User: Which surface of the target does this minibinder cover? The target is a bacterial protein containing a resolvase/invertase-type recombinase catalytic domain.

Target sequence: MYLMRNHDVWIYVRCANSDPRIAFDRLYDLIDEAAGHGFLVRGTSFDHCSGNTLKDRIGLRSMLDAVENGRIEAVMVRDLEQISRNSYILVGVIEILRQNDVYLITTECDLNAELINSGLERFVGDRFTRASFGKPRFDVRLPLMDQF

Starting binder sequence: MYEERVSEWLARGTITEEVAQEMFDELRAADEEAFRELVEDEGLTLEESLEVIAENYGPVDEAAIRAWYASQ

Co-folded model of the target and the binder:
């Protein structure tokens, strides 16, 4: 609590099918999770697309704009697949988060396990080091939510 | 009811007015798409479809959904 200043988060949702109820339910569930942790949801965005390309990813671009303008401290998604099924896109997003000291929070799966399963185990230590608010020291096993 | 929970979050400062509006817009879009699917894919009458939506999603603005559908 003392080490997090504002608890400002961005919520991002991706849904491959066009059912708006599914998108609403996912957004609702993530906001409910954020409320339970005392987070303040400063913005949300979503995309109705597959995670294979950057085409039609207006919601993802809105999220990255918020990350780069320094107004948020974390991005919340259900899992890494929400960001992308394409590992090249996923790496690019993770690097932007790291460069801006923005935490990545996954609510459905352990982030370290997802990184390993996606062939991105090289980010396990480095991501946690860069994702801190302030000095980079974090447990390797740490999803952000375990610290709250 | 969803609207009550979203309004509560807004009052507590958990979400902004912009986020709340996005959620209301998504809820409305969900009702509209469900209506279209019930009529076009399931073959229900307009009235039957509104009853199903109200049962599953709570009270809806029937006139607004009908007007939206007519504009498609």
């Amino acid at each position: 609590m003392y080490l997090m200043r504002n608890h400002d988060v961005w919520i991002y949702v991706r849904c491959a099918n066009s059912d708006p109820r599914i998108a609403f339910d996912r957004l609702y569930d993530l906001i409910d999770e954020a409320a339970g942790h005392g987070f303040l949801v400063r913005g949300t965005s979503f995309d109705h697309c597959s995670g294979n390309t950057l085409k039609d990813r207006i919601g993802l671009r809105s999220m990255l704009d918020a990350v780069e303008n320094g107004r948020i401290e974390a991005v919340m998604v259900r899992d890494l697949e929400q960001i992308s099924r394409n590992s090249y896109i996923l790496v690019g997003v993770i690097e932007i988060l790291r460069q801006n000291d923005v935490y990545l929070i996954t609510t459905e799966c352990d982030l370290n396990a997802e990184l390993i399963n996606s062939g991105l185990e090289r980010f396990v230590g480095d991501r946690f080091t860069r994702a801190s608010f302030g000095k980079p020291r974090f447990d390797v096993r740490l999803p952000l939510m375990d610290q709250f | 009811m969803y609207e009550e929970r979203v309004s509560e979050w807004l009052a507590r400062g958990t979400i902004t007015e912009e986020v709340a509006q996005e959620m209301f817009d998504e809820l409305r879009a969900a009702d509209e798409e469900a209506f279209r699917e019930l009529v076009e894919d399931e073959g229900l009458t307009l009235e039957e479809s509104l009853e199903v939506i109200a049962e599953n999603y709570g009270p809806v603005d029937e006139a607004a959904i009908r007007a939206w559908y007519a504009s498609q």

Model: It covers one face of a target helix, including Pro20, Arg21, Phe24, Tyr28, Ile31 and Asp32, and the neighboring loop and strand, from Val41 to Phe46. Most contacts come from the binder's first two helices and the loop between them. All structures and binding effects here are computed predictions, not measurements. Each variant is compared with the template, the best design so far.

User: What does Y2W+E26K do?

Model: It is predicted to diminish binding sharply. In the template, Tyr2 in binder helix 1 rests against target Phe24 and Tyr28, while Glu26 in helix 2 meets target Phe24 and Phe46. The variant has no reliable placement on the target. Either the larger ring or the reversed charge could be responsible.

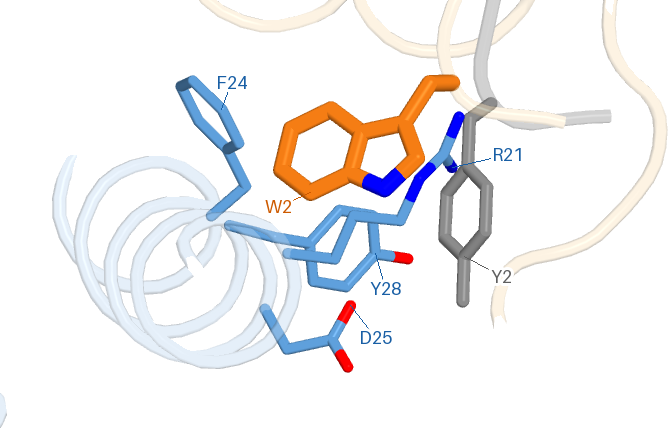
Y2W is shown near target Arg21, Phe24, Asp25 and Tyr28, with the old side chain gray, the new one orange and target residues blue. Only one of the repeated predictions is pictured each time, with dashes for its possible hydrogen bonds; only those that persist from model to model count as bonds in the text.

User: How about W9R+L27V?

Model: A large drop in binding is predicted, with no dependable bound arrangement. Trp9, in binder helix 1, lies against target Tyr28, Ile31 and Asp32, and the binder's Leu27, in helix 2, touches target Phe24. Arginine replaces a broad ring with a flexible, charged chain, and valine shortens the reach toward Phe24. Their effects cannot be separated.

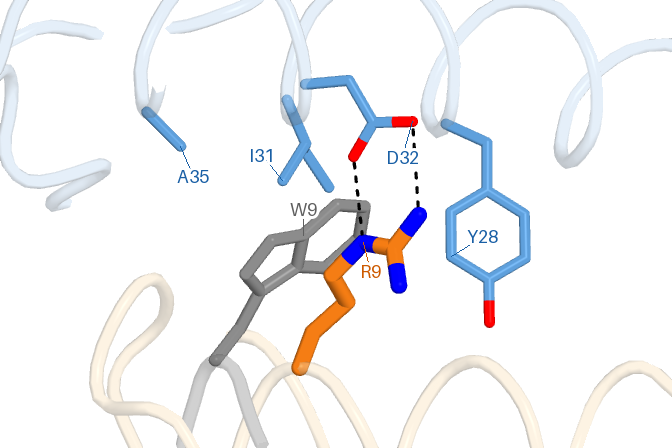
W9R is shown with target Tyr28, Ile31, Asp32 and Ala35.

User: And T14L+V19I?

Model: This pair is also predicted to diminish binding greatly. The binder's loop residue Thr14 touches target Ala35 and hydrogen-bonds through the backbone with Val41 and Arg42. Val19, in binder helix 2, sits against target Gly43 and Thr44. Both edits add bulk, which may crowd a close approach, but the variant's position is too uncertain to tell.

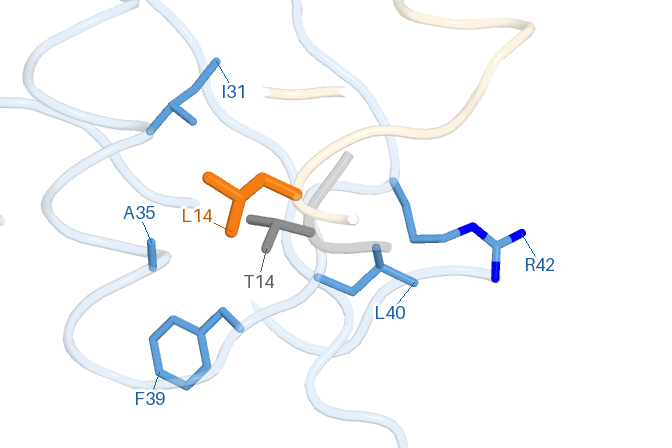
T14L appears beside target Ile31, Ala35, Phe39, Leu40 and Arg42.

User: What happens with W9V alone?

Model: The prediction is diminished binding. Valine still touches target Tyr28 and Ile31 but no longer reaches Asp32. Binder Arg5 gains a salt bridge to target Asp25, while binder Tyr2 leaves Tyr28 and the loop loses contacts with target Arg42. A small branched side chain probably covers too little of this helix face.

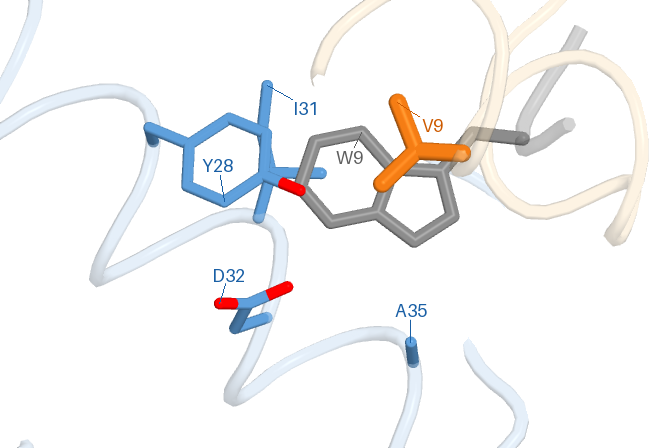
W9V is drawn with target Tyr28, Ile31, Asp32 and Ala35.

User: What about W9K+A29M?

Model: Predicted binding falls steeply, and no trustworthy pose emerges. Lysine might pair with target Asp32, but it lacks the flat surface that Trp9 offers Tyr28 and Ile31. Methionine also enlarges Ala29, which touches target Pro20 from binder helix 2, so lysine cannot take all the blame.

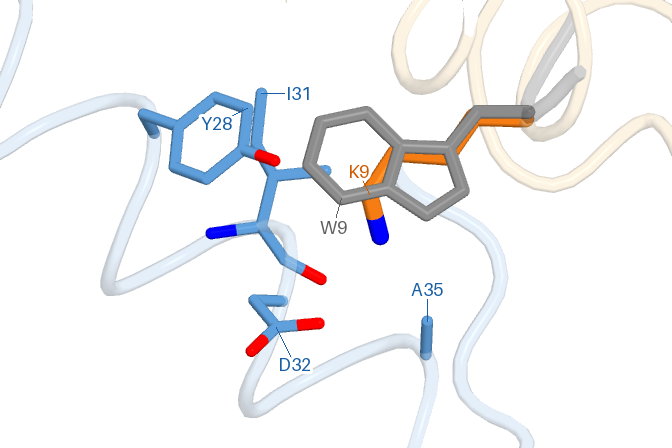
W9K is shown near target Tyr28, Ile31, Asp32 and Ala35, with the variant laid onto the earlier design's pose.

User: How does G13I+V19T fare?

Model: It is predicted to diminish binding heavily, leaving the binder without a clear placement. The backbone of Gly13, in the binder loop, hydrogen-bonds to target Arg42, and isoleucine may restrict a turn that glycine makes easily. Threonine keeps the shape of Val19 but adds polarity beside target Gly43 and Thr44. Either could matter.

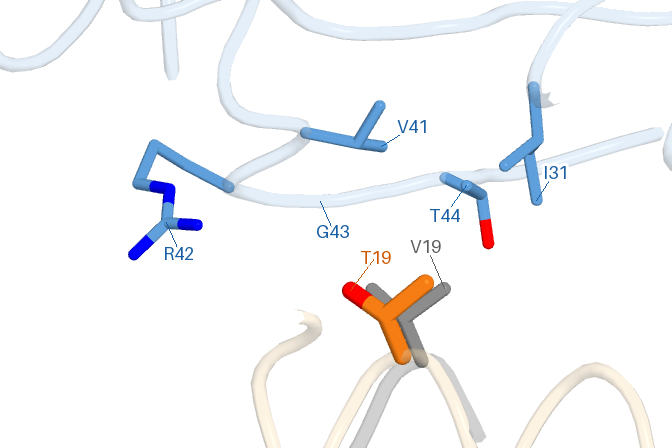
V19T is shown near target Ile31, Val41, Arg42, Gly43 and Thr44, with the variant laid onto the earlier design's pose.

User: What does T14V+E26N do?

Model: It is predicted to boost binding, and it becomes the template. Val14, similar in size to threonine, keeps the contact with target Ala35 and the backbone bond with Val41, though the loop's contacts with Arg42 go. The shorter, neutral Asn26 stays against target Phe24 and gives up Phe46.

In binder helix 1, Tyr2 leaves Phe24 but hydrogen-bonds to target Asp25, Trp9 hydrogen-bonds to Asp32, and Val6 meets Tyr28. Better seating of that helix may explain the gain, though neither edit can be credited alone.

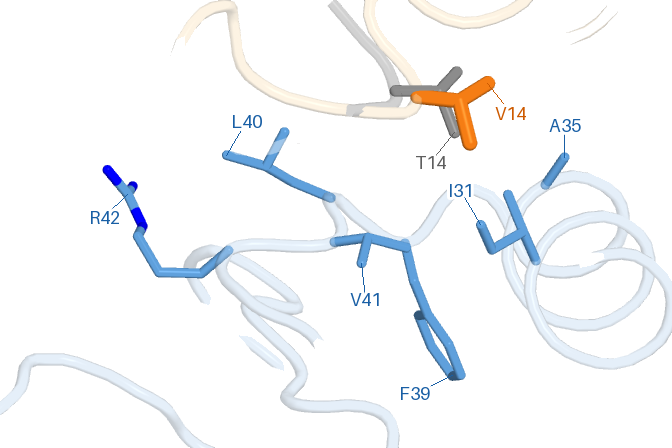
T14V is drawn with target Ile31, Ala35, Phe39, Leu40, Val41 and Arg42.

User: On that template, what about I15T?

Model: This edit is predicted to diminish binding drastically. Ile15, in the binder loop, nestles against target Val41, and with threonine the binder has no convincing pose. A smaller side chain bearing a hydroxyl is probably a poor partner for this nonpolar spot.

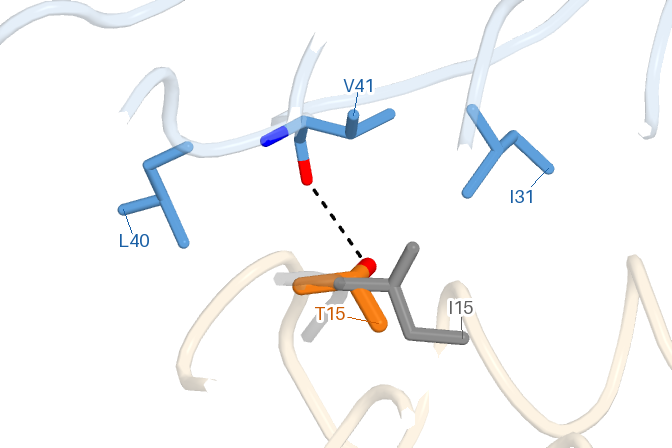
I15T is shown with target Ile31, Leu40 and Val41.

User: And D31E?

Model: A large boost in binding is predicted, so it joins T14V+E26N in the template. Asp31, in binder helix 2, forms a salt bridge with target Arg21, whereas Glu31 makes no lasting target contact. Instead, Asn56 in binder helix 3 lies against Arg21 and hydrogen-bonds to it. Binder Tyr2 regains target Phe24 as binder Leu27 eases away from it. Releasing Arg21 may let it find a better partner, although the contacts do not fully explain so large a gain.

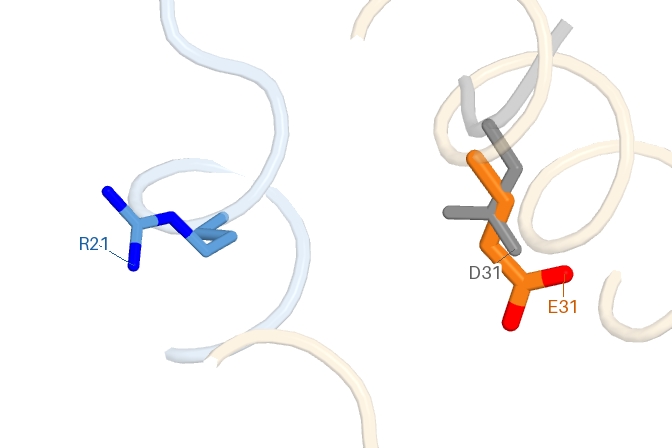
D31E appears with target Arg21.

User: What does M23Y+N56W do?

Model: Binding is predicted to diminish. Met23, in binder helix 2, fits against target Leu27, Tyr28 and Ile31. Tyrosine keeps Tyr28 and adds Phe24, but loses the two aliphatic partners. Trp56 has no stable target contact, so the Asn56 bond to Arg21 disappears, and binder Tyr2 loses Arg21 and its hydrogen bonds. Either new ring may fit less well than the side chain it replaces.

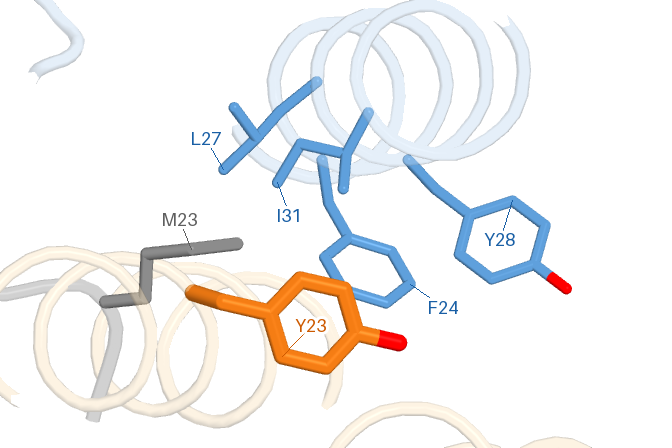
M23Y is drawn with target Phe24, Leu27, Tyr28 and Ile31.

User: How about I15E?

Model: It is predicted to diminish binding severely, and no reliable complex results. In this template, binder Ile15 touches both Ile31 and Val41 of the target. Burying a carboxylate between those hydrocarbon side chains would likely cost its hydration and offer little in return.

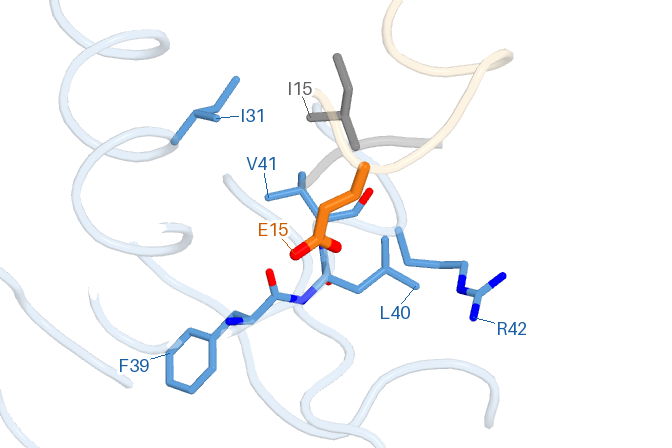
I15E is shown near target Ile31, Phe39, Leu40, Val41 and Arg42, with the variant laid onto the earlier design's pose.

User: And I15N+L27F?

Model: Here too a large loss of binding is predicted, with the placement unresolved. Asparagine brings a polar amide to target Ile31 and Val41, which fits the trouble seen with threonine and glutamate. However, phenylalanine also adds bulk where binder Leu27 only grazes target Phe24, and its share is unknown.

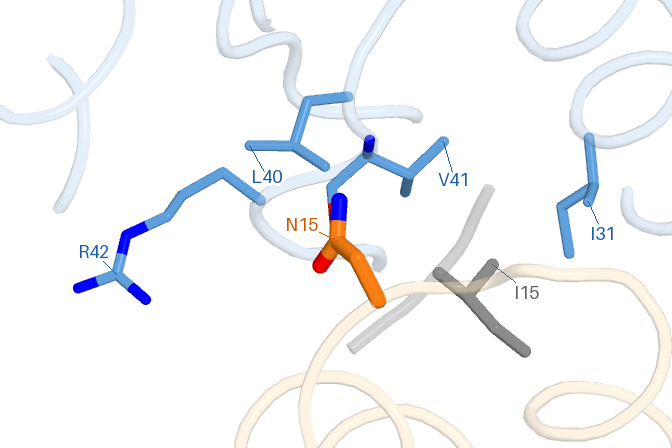
I15N appears beside target Ile31, Leu40, Val41 and Arg42.

User: What happens with E22N?

Model: Predicted binding diminishes greatly. Glu22, in binder helix 2, hydrogen-bonds to Thr44 on the target strand, which the shorter asparagine hardly reaches. The binder shifts, gaining backbone bonds from its loop to target Arg42, while its Tyr2 loses Arg21, Asp25 and the backbone bond with Tyr28. Glutamate's reach, and perhaps its charge, seem to help hold the binder in register.

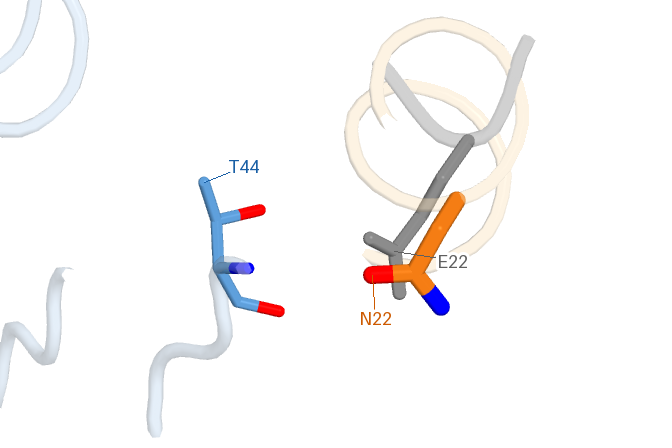
E22N is shown with target Thr44.

User: What about I15F?

Model: It is predicted to diminish binding substantially. Phe15 still touches target Ile31 and Val41, but the binder moves. Its Asn26 and Ala30 meet target Phe46, and its Tyr2 loses Arg21, Phe24 and Asp25. The ring is probably too bulky, suggesting that this spot selects for shape as well as nonpolar character.

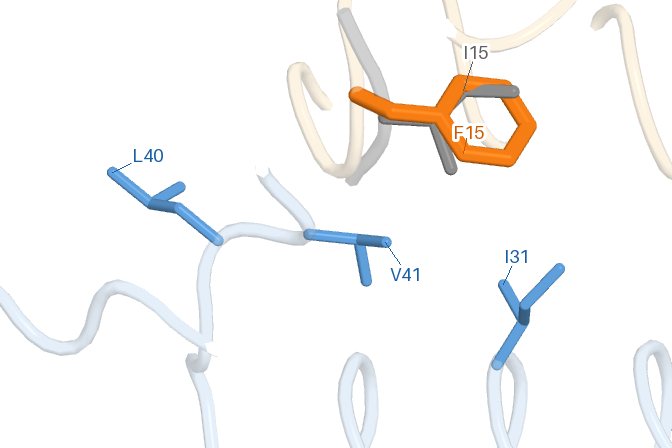
I15F is drawn with target Ile31, Leu40 and Val41.

User: How does W9F fare?

Model: Predicted binding is essentially unchanged, and the template keeps Trp9. Phenylalanine covers the same target residues, Tyr28, Ile31 and Asp32, but cannot hydrogen-bond to Asp32. Binder Arg12 gains a salt bridge to that aspartate, which may compensate. Taken with the valine result, this suggests that an aromatic face matters more than tryptophan's hydrogen bond.

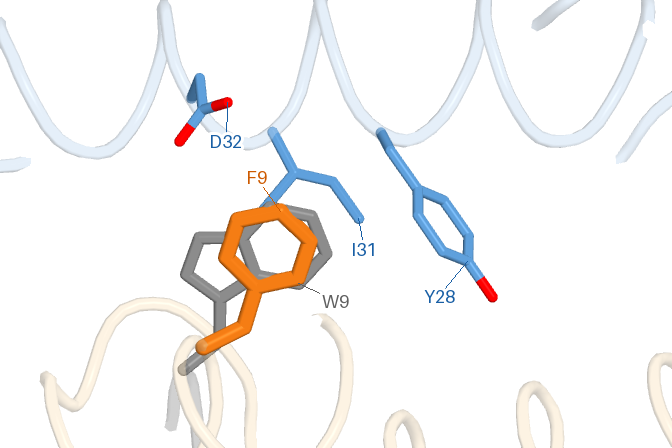
W9F is shown with target Tyr28, Ile31 and Asp32.

User: And N26S+L27K?

Model: The pair is predicted to diminish binding. Ser26 keeps the contact with target Phe24, and Lys27 meets that ring more fully than leucine does. Elsewhere, binder Tyr2 loses target Arg21 and its backbone bond with Tyr28, and binder Thr16 leaves target Leu40. The local contacts do not explain the decline or show which edit causes it.

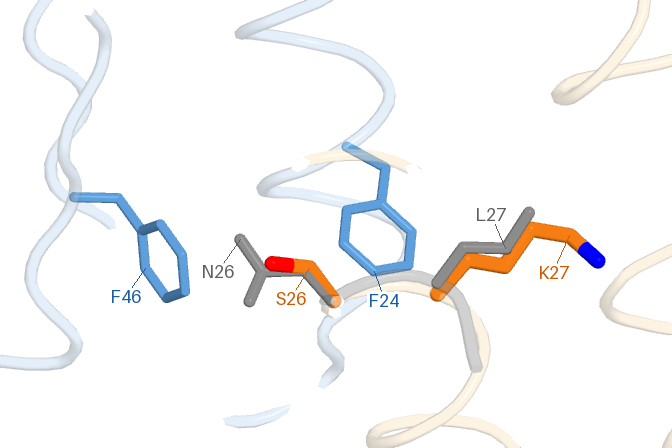
N26S and L27K appear with target Phe24 and Phe46.

User: What does N26Q do?

Model: A steep decline in binding is predicted. The longer glutamine leaves target Phe24, touches Phe46 and hydrogen-bonds to the backbone of Thr44. Binder Glu3 picks up target Tyr28, but Tyr2 loses Arg21, Phe24 and Asp25. Reaching toward the strand may draw the binder away from its better contacts on the target helix.

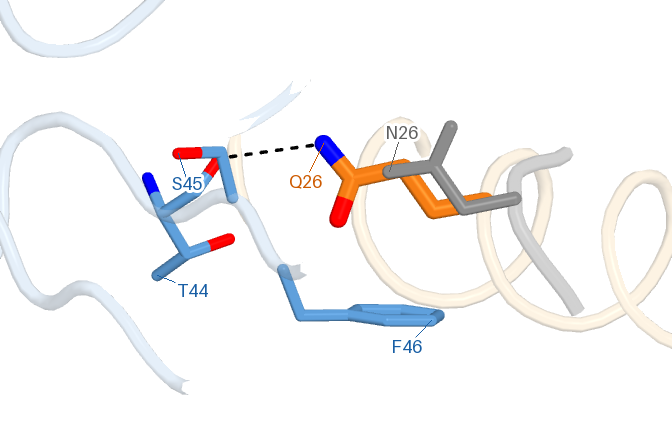
N26Q is shown near target Thr44, Ser45 and Phe46, with the old binder laid onto the new pose.

User: What about L27R?

Model: It is predicted to diminish binding by a wide margin. Arginine presses against target Phe24, which leucine only brushes, yet binder Tyr2 loses Phe24, Arg21 and Asp25. As may happen with lysine, a long, positive side chain here appears to unsettle helix 1.

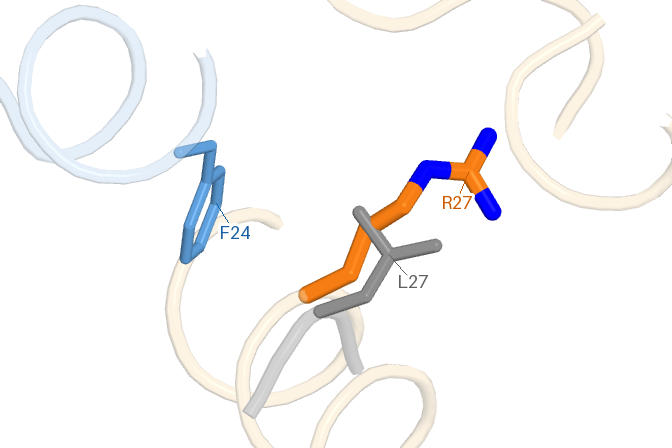
L27R is drawn with target Phe24.

User: Which design is best overall?

Model: The design carrying T14V+E26N+D31E, which is predicted to bind far better than the start and has a confidently modelled interface.

Final binder sequence: MYEERVSEWLARGVITEEVAQEMFDNLRAAEEEAFRELVEDEGLTLEESLEVIAENYGPVDEAAIRAWYASQ

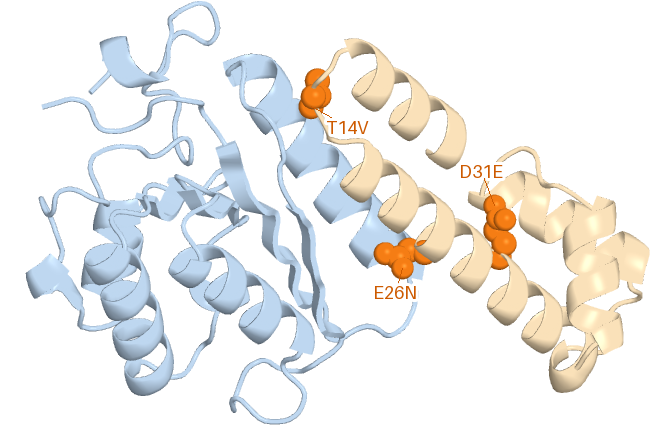
The whole final complex is shown with the target pale blue, the binder pale orange and the side chains that differ from the start as orange spheres.

User: So what does this target want from a binder?

Model: The predictions favor close coverage of the target helix. Binder position 9 suits an aromatic ring, tryptophan or phenylalanine, over target Tyr28, Ile31 and Asp32. Binder Tyr2 spans target Arg21, Phe24, Asp25 and Tyr28, and many weaker variants lose some of those contacts. Binder Met23 covers target Leu27, Tyr28 and Ile31, though neither it nor Tyr2 is tested alone.

Along the target's loop and strand, they favor isoleucine at binder position 15 against Ile31 and Val41, and glutamate at 22 to reach Thr44. Valine at binder position 14 and asparagine at 26 are favored as a pair. Near target Arg21, glutamate is preferred to aspartate at binder position 31, with Asn56 supplying the hydrogen bond.

On the binder, the predictions argue against polar or bulky replacements at 15, valine at 9, the shorter asparagine at 22, glutamine at 26 and arginine at 27. They also caution against valuing a new local contact when it comes at the cost of the wider fit around Tyr2.